# Side-chain chemistry at a helical site on a pyruvate kinase C-terminal domain-containing protein

A surface that mixes nonpolar, polar and charged side chains makes competing demands on a binder. Covering hydrocarbon is favorable, but a polar group buried along with it loses its water and needs a partner in return. A largely helical site on a pyruvate kinase C-terminal domain-containing protein poses this problem for a 67-residue minibinder that approaches it with two helices.

Target sequence: MAPSARRWRLHHHQRQEETMADTEVRTVYYDTPGKQHTSRTLALAKQRADDLGISTVRVATTPGATGVIATTQFVDQQVIVITHAAGFREPNSQELTAENREAIEAAGGRILTCQHALGGISRAVREKWGTYAIDEFVAQTLRIFGEGTKVCVEIALMAADAGLVSVGEPCLAIAGTGRGADTAVVLTPVNVKSFFDLRVHEVLAKPRLA

Starting binder: DDEEELEELEAEKEVLQQMLRNAIKLAKKNKGNPAAQKIILAVAEDIADDKEEVEDEIEEIEEDDED

A model of the two together, with the target as the first chain:
């Protein structure tokens, strides 16, 4: 047992004497991964954000379509759309299209483009010398729960370290196995240096096998 | 069974209808930004197509039940 982790919970969370019951939440397990689940995943996340009074949502996007849809749906929340780092594919390139960037910003979404929390210099080490680093091990461990789950954790870390959201408050994180969204979780984000204090509280949807 | 499948499809149709309304409202708010409005309307069209597919599935089940 990790006593310091338990003490941290009691110290940082006010004891809520009126909150006594277990929480029952339906989880949707999709039969396949993929973008076809985007609308349903966003709807589940929106309903849960409203139920819990969550004010911020993080959404991973690659060409931007999921980000645009999310900004149309999360009208009462701050939407932070996280892209790949510039240069992820090619030097000075960005997969988020200019059109989708403009639509996201016009709809009130905020865009974060920065170094990936679980793949920065460690990828360069692996490509040059074939040596795996700790953040790649962490990423693979999270992928046991699905690619989308790993991305949800990663974008929460990126948004927190960018100073766009407060740590210590629950938020929605939404991502997918590739394009689109098939995974949504409720989590309390942390800064990267405090990674092991991050808690995934609820899984609202994920692919059953991926 | 068909009754449970119909309930799930009807719920999905209502979700897609609300999503479509939300996208159209945002497109209207962006009349001053034609480039953004065009993209938002394209998203709305994709949502409408998904809703039509769900409506077709409902109709297929209801026709089978009449036989």
């Amino acid at each position: 047992m990790a006593p310091s982790a338990r003490r941290w919970r009691l110290h940082h969370h006010q004891r809520q004497e009126e909150t006594m019951a277990d929480t029952e939440v339906r989880t949707v397990y999709y039969d396949t991964p993929g973008k076809q689940h985007t609308s349903r995943t966003l709807a589940l996340a929106k309903q849960r954000a409203d139920d819990l009074g969550i004010s911020t949502v993080r959404v991973a996007t690659t060409p931007g379509a999921t980000g645009v849809i999310a900004t149309t749906q999360f009208v009462d929340q701050q939407v932070i759309v996280i892209t790949h780092a510039a240069g992820f594919r090619e030097p000075n390139s960005q997969e988020l299209t200019a059109e989708n960037r403009e639509a996201i910003e016009a709809a009130g979404g905020r865009i974060l483009t920065c170094q990936h929390a679980l793949g920065g210099i460690s990828r360069a080490v692996r490509e040059k010398w074939g040596t795996y680093a700790i953040d790649e091990f962490v990423a693979q461990t999270l992928r046991i729960f699905g690619e989308g789950t790993k991305v949800c954790v990663e974008i929460a870390l990126m948004a927190a370290d960018a100073g766009l959201v407060s740590v210590g408050e629950p938020c929605l994180a939404i991502a997918g196995t590739g394009r689109g969204a098939d995974t949504a979780v409720v989590l309390t984000p942390v800064n990267v240096k405090s990674f092991f204090d991050l808690r995934v509280h609820e899984v609202l949807a994920k692919p059953r096998l991926a | 069974d068909d009754e449970e499948e119909l309930e799930e499809l009807e719920a999905e149709k209502e979700v897609l209808q609300q999503m479509l309304r939300n996208a159209i409202k945002l497109a209207k708010k962006n009349k001053g930004n034609p480039a953004a409005q065009k993209i938002i309307l394209a998203v709305a069209e994709d949502i409408a197509d998904d809703k039509e597919e769900v409506e077709d599935e409902i109709e297929e089940i209801e026709e089978d039940d009449e036989d």

All structures and changes in binding described here come from computation, not from experiment. Each design mutates the running best, initially the starting binder, and is compared with it.

## The surface around target T72 and Q73

The first design changes M to Y at position 19, in the binder's first helix. The methionine lies against target S39 and Q73, and its backbone hydrogen-bonds to Q73. Predicted affinity falls. The variant cannot be placed reliably on the target, so its contacts are unknown, but a rigid ring may fit poorly where a flexible chain lay.

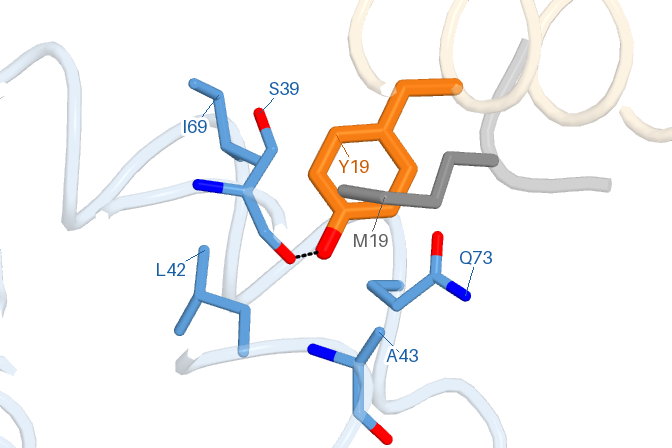
M to Y at position 19 beside target S39, L42, A43, I69 and Q73, with the old side chain gray, the new one orange and target residues blue. Only one of the repeated predictions is pictured each time, with dashes for its possible hydrogen bonds; the discussion ignores those that don't recur across predictions.

The second design combines N to Y at position 30 with V to Y at position 43. The asparagine grazes target A106, while the valine, in the second helix, rests on target V68 and I69. The predicted effect is negative, and again no dependable arrangement emerges. Crowding at position 43, already in close contact, is plausible, although either tyrosine could be responsible.

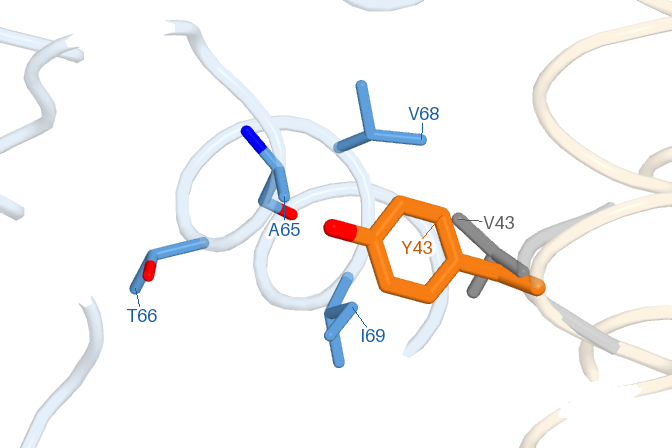
V to Y at position 43, overlaid on the earlier pose, near target A65, T66, V68 and I69.

Next come M to A at position 19, L to Y at position 26 and N to S at position 33. Besides the methionine's contacts, these involve the leucine's packing on target T72 and A107 and a hydrogen bond from the loop asparagine to target E102. The set is predicted to destabilize the complex, whose geometry becomes uncertain. Alanine may leave a gap at position 19, but the three effects cannot be separated.

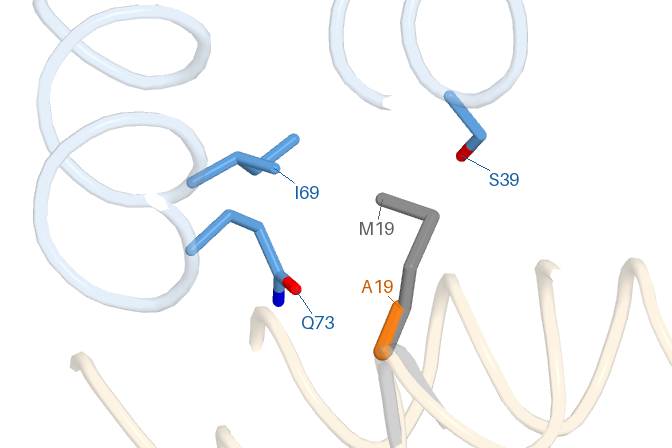
M to A at position 19, overlaid on the earlier pose, near target S39, I69 and Q73.

The fourth design makes L to F at position 26, I to Y at position 40 and V to A at position 43. The leucine meets target T72 and A107, the isoleucine only brushes T72 and A103, and the valine covers V68 and I69. Predicted affinity rises sharply, and this becomes the running best.

Binder F26 now reaches target V75 as well. Binder Y40 spreads over target V68, T72, A103 and A107 and hydrogen-bonds to the backbone of both alanines, while the alanine at position 43 hardly reaches the target. Elsewhere, binder A23 leaves target T72, but binder E12 engages target R40, and binder L16 and D50 meet target S39. Redistributing bulk probably lets the helices settle differently, though no single mutation can be credited.

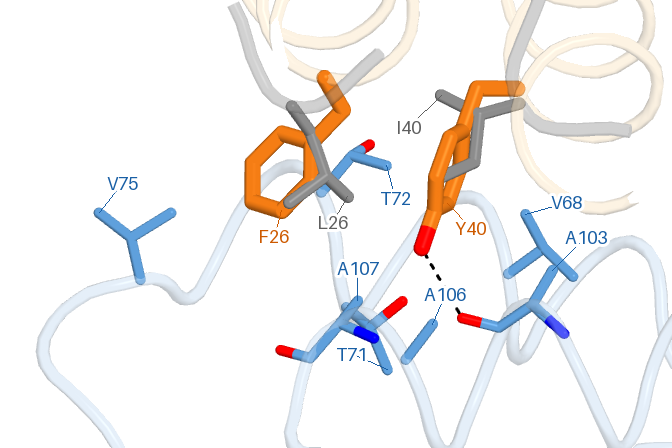
I to Y at position 40 and L to F at position 26 against target V68, T72, V75, A103 and A107.

## The flanks near target R40 and A103

The fifth design carries E to Q at position 12, L to N at position 16 and D to G at position 46. The glutamate forms a salt bridge with target R40, the leucine packs on target S39, and the aspartate skims target S39, A65 and I69. Together they lower predicted affinity. Binder Q12 keeps a hydrogen bond to the arginine without the charge pairing, and N16 and G46 scarcely reach the serine. Lost charge, lost packing and glycine's weak preference for helices could all contribute.

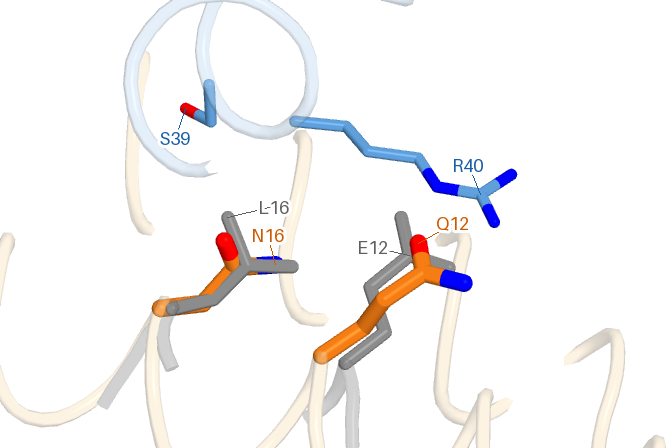
E to Q at position 12 and L to N at position 16 beside target S39 and R40.

The sixth design exchanges K for R at position 13, where the lysine has no persistent partner on the target. Predicted affinity is essentially unchanged. The arginine finds no partner either, as expected of a charge-preserving swap outside the interface.

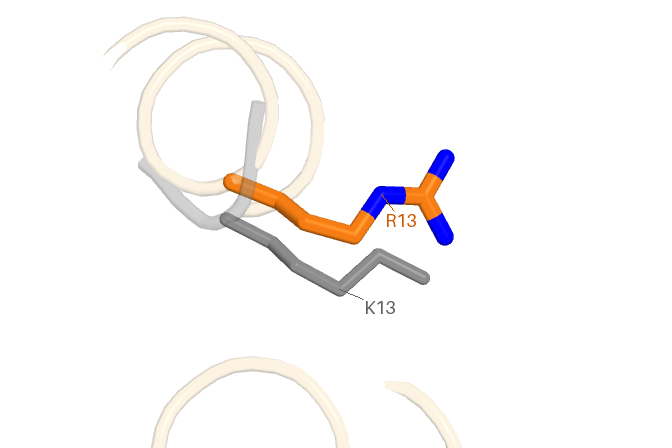
K to R at position 13, with no target residue close enough to be drawn.

The seventh design mutates Y to V at position 40, removing the ring that spans target V68, T72, A103 and A107, along with its hydrogen bonds. The predicted effect is neutral, and the tyrosine stays. Valine makes only glancing contact with V68 and T72, and the binder shifts. Its E12, V15 and M19 gain target R26, Q47 and L42, respectively, while packing on target R40 and S39 is lost. The new contacts may compensate, and the tyrosine appears less essential than its footprint suggests.

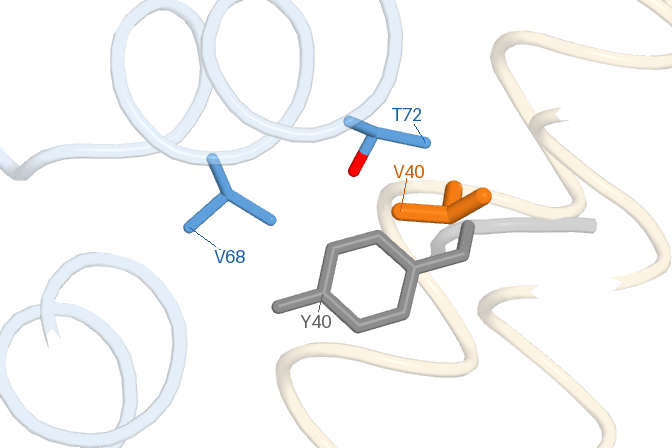
Y to V at position 40 near target V68 and T72, with the old binder overlaid on the new pose.

The eighth design pairs E to A at position 8 with A to L at position 36. The glutamate is salt-bridged to target R26, and the alanine sits just within reach of target A103 and A106. The pair is predicted to stabilize the complex and is carried forward. Binder A8 packs on target R26, while L36 covers target E102, A103 and A106. Binder I47 gains target S39, binder D50 and E53 gain target Q36, and binder N33 loses its hydrogen bond to E102. The leucine plausibly buries an underused surface, although its contribution is not isolated.

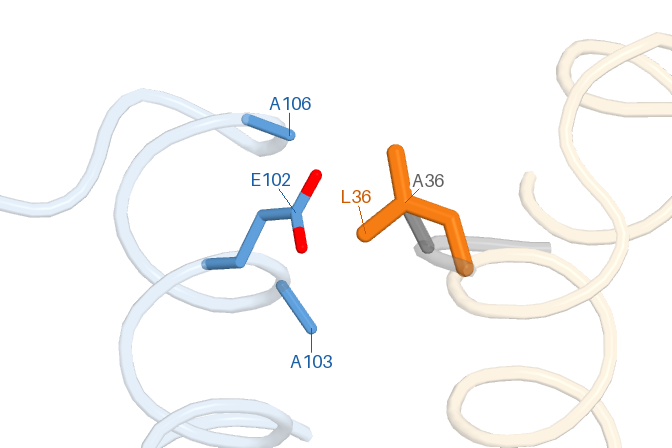
A to L at position 36 against target E102, A103 and A106.

## Target S39 and the surrounding contacts

The ninth design changes D to A at position 50, in the second helix. The aspartate packs on target Q36 and S39 and hydrogen-bonds to both the side chain and the backbone of S39. Predicted affinity rises, giving a new running best.

The alanine simply rests on S39. Binder E12, L16 and M19 gain packing on target L44, A43 and L42, respectively, while binder M19, L36 and Y40 lose it on target S39, A106 and A107. A likely explanation is that the carboxylate's hydrogen bonds do not repay the cost of stripping away its water. Alanine avoids that cost and also suits a helix.

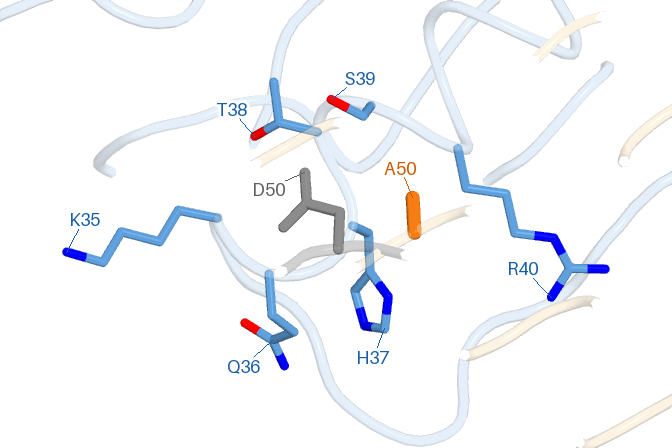
D to A at position 50 beside target Q36, T38, S39 and R40.

The tenth design introduces F to Y at position 26, whose ring lies on target T72, V75 and A107. Predicted affinity holds steady, so phenylalanine remains. Tyrosine keeps T72 and A107 but loses V75, suggesting that this last contact matters little.

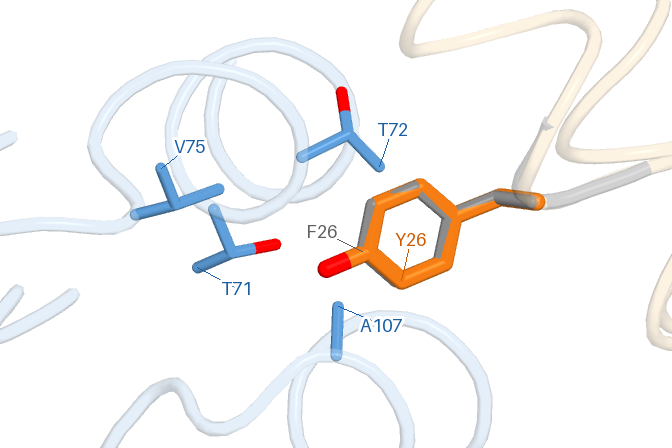
F to Y at position 26 near target T71, T72, V75 and A107.

The eleventh design makes A to D at position 8, where the alanine touches target R26. The complex is predicted to be about as stable as before, and alanine is kept. Aspartate adds a salt bridge to the arginine, but at this edge of the interface, water probably competes well for both charges.

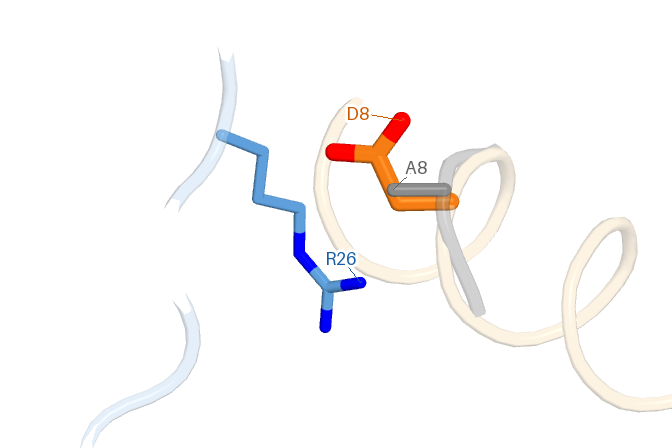
A to D at position 8 beside target R26.

The twelfth design joins L to P at position 16 with Y to I at position 40. The leucine lies on target S39 and A43, while the tyrosine covers target V68, T72 and A103 and hydrogen-bonds to the A103 backbone. Predicted affinity falls steeply, and no credible docking is found. Proline is the likelier cause, since it lacks the backbone NH that a helix needs and valine was tolerated earlier at position 40. The two mutations are not tested separately, however.

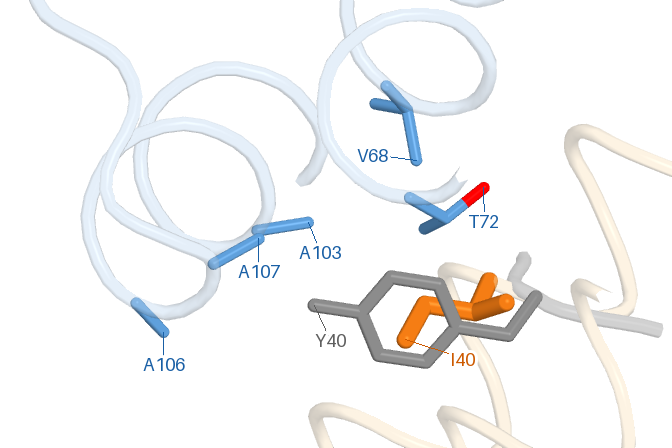
Y to I at position 40 near target V68, T72, A103, A106 and A107.

The thirteenth design has D to T at position 46 and I to L at position 47. Both original residues pack on target I69 and hydrogen-bond to target S39, the isoleucine through its backbone while also packing on the serine. The predicted effect is negative. Both replacements keep I69 but release S39, as does binder A50, although binder E12 gains packing on target R40. Losing this hold on the serine probably explains the decline.

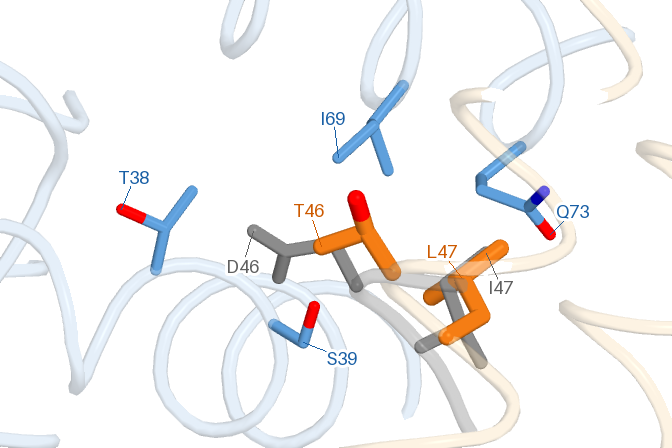
I to L at position 47 and D to T at position 46 near target T38, S39, I69 and Q73.

The fourteenth design combines M to H at position 19 with V to D at position 54. The methionine contacts target L42, A43 and Q73, and the valine packs on target R40. These mutations are predicted to destabilize the complex. Histidine touches target A43, K46 and Q73, hydrogen-bonding to the last, but misses L42. The aspartate forms a salt bridge with R40, on which binder E12 also gains packing. Meanwhile binder N22 loses its hydrogen bond to Q73, and binder I47 leaves target S39. The new polar contacts apparently fail to offset these losses, whichever mutation causes them.

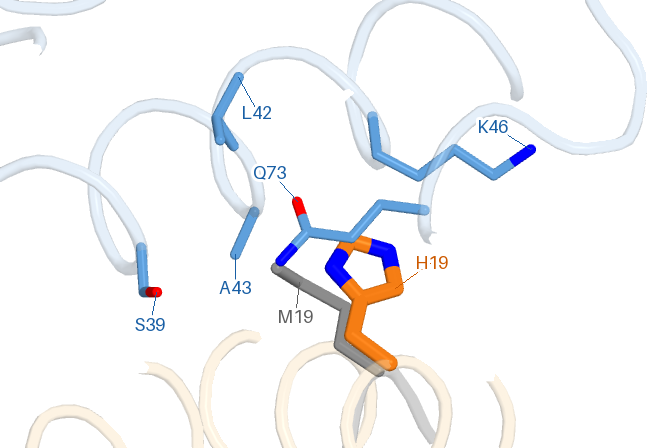
M to H at position 19 among target S39, L42, A43, K46 and Q73.

## The outer contacts of the first helix

The fifteenth design changes F to K at position 26, taking the ring off target T72, V75 and A107. There is no appreciable change in predicted affinity, and the mutation is not adopted. Lysine retains only A107. The contacts do not explain this tolerance, but an aromatic ring seems dispensable in this background.

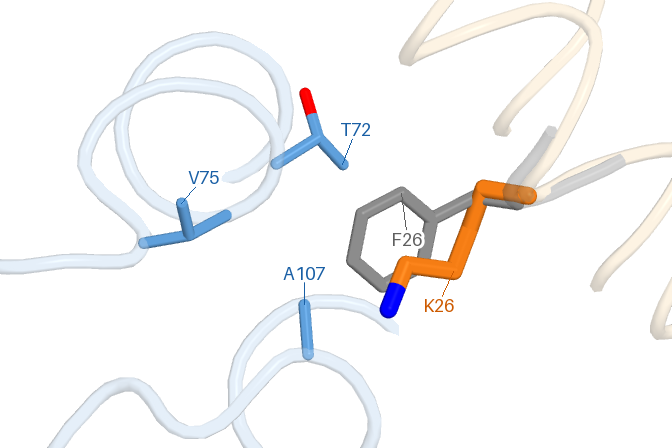
F to K at position 26 near target T72, V75 and A107.

The sixteenth design makes E to D at position 5 and A to L at position 11, residues that only graze target R26 and Q47, respectively. Predicted affinity stays level, and neither is kept. Binder D5 forms a salt bridge with R26 and L11 packs on Q47, contacts perhaps too exposed to add much.

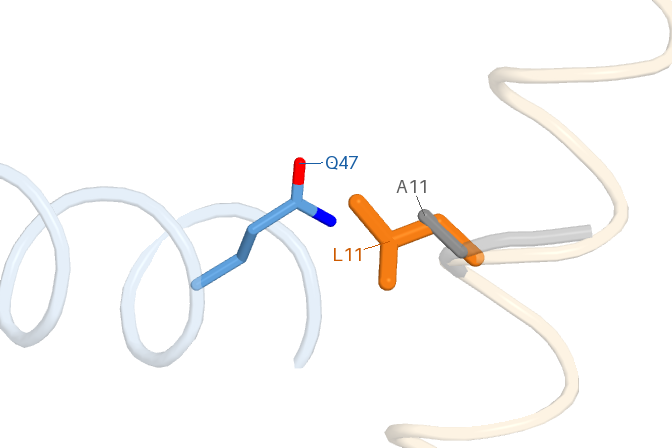
A to L at position 11 beside target Q47.

## What the site asks of a binder

The best design overall is the ninth. It carries E to A at position 8, L to F at 26, A to L at 36, I to Y at 40, V to A at 43 and D to A at 50. Its modelled interface is confident, and its predicted affinity is far above that of the starting binder.

Final binder: DDEEELEALEAEKEVLQQMLRNAIKFAKKNKGNPALQKIYLAAAEDIADAKEEVEDEIEEIEEDDED

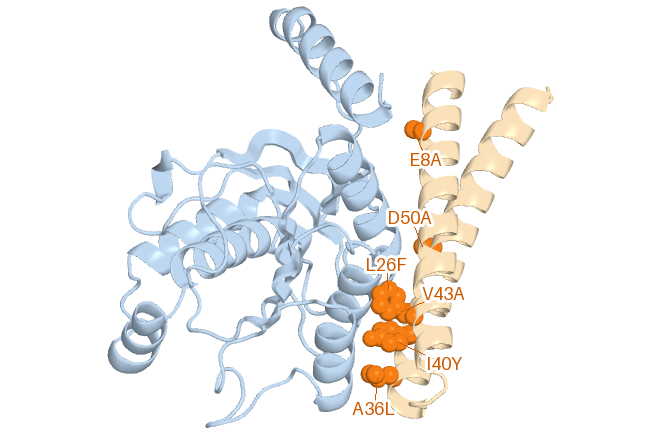
The whole final complex, with the target pale blue, the binder pale orange and the side chains that differ from the start as orange spheres.

The predictions favor a nonpolar face on the first helix, with binder V15, L16 and a flexible M19 gathered around target A43, and binder N22 hydrogen-bonding to target Q73. On the second helix, they favor binder L36, I39 and Y40 over the patch around target V68 and A103, with alanine at position 43. Much of this evidence comes from combined mutations, and positions 26 and 40 each tolerate a nonaromatic residue.

Around target S39, the favored arrangement is binder D46 and I47 with a small, uncharged residue at position 50, the only gain traced to a single mutation. Binder E12 and E57 supply acidic partners for target R40, whereas extra salt bridges to target R26 bring no predicted benefit. The predictions argue against tyrosine at position 19 and aspartate at position 50 and, less directly, against other replacements for M19, a bulky residue at position 43, and proline or glycine within the contacting helices.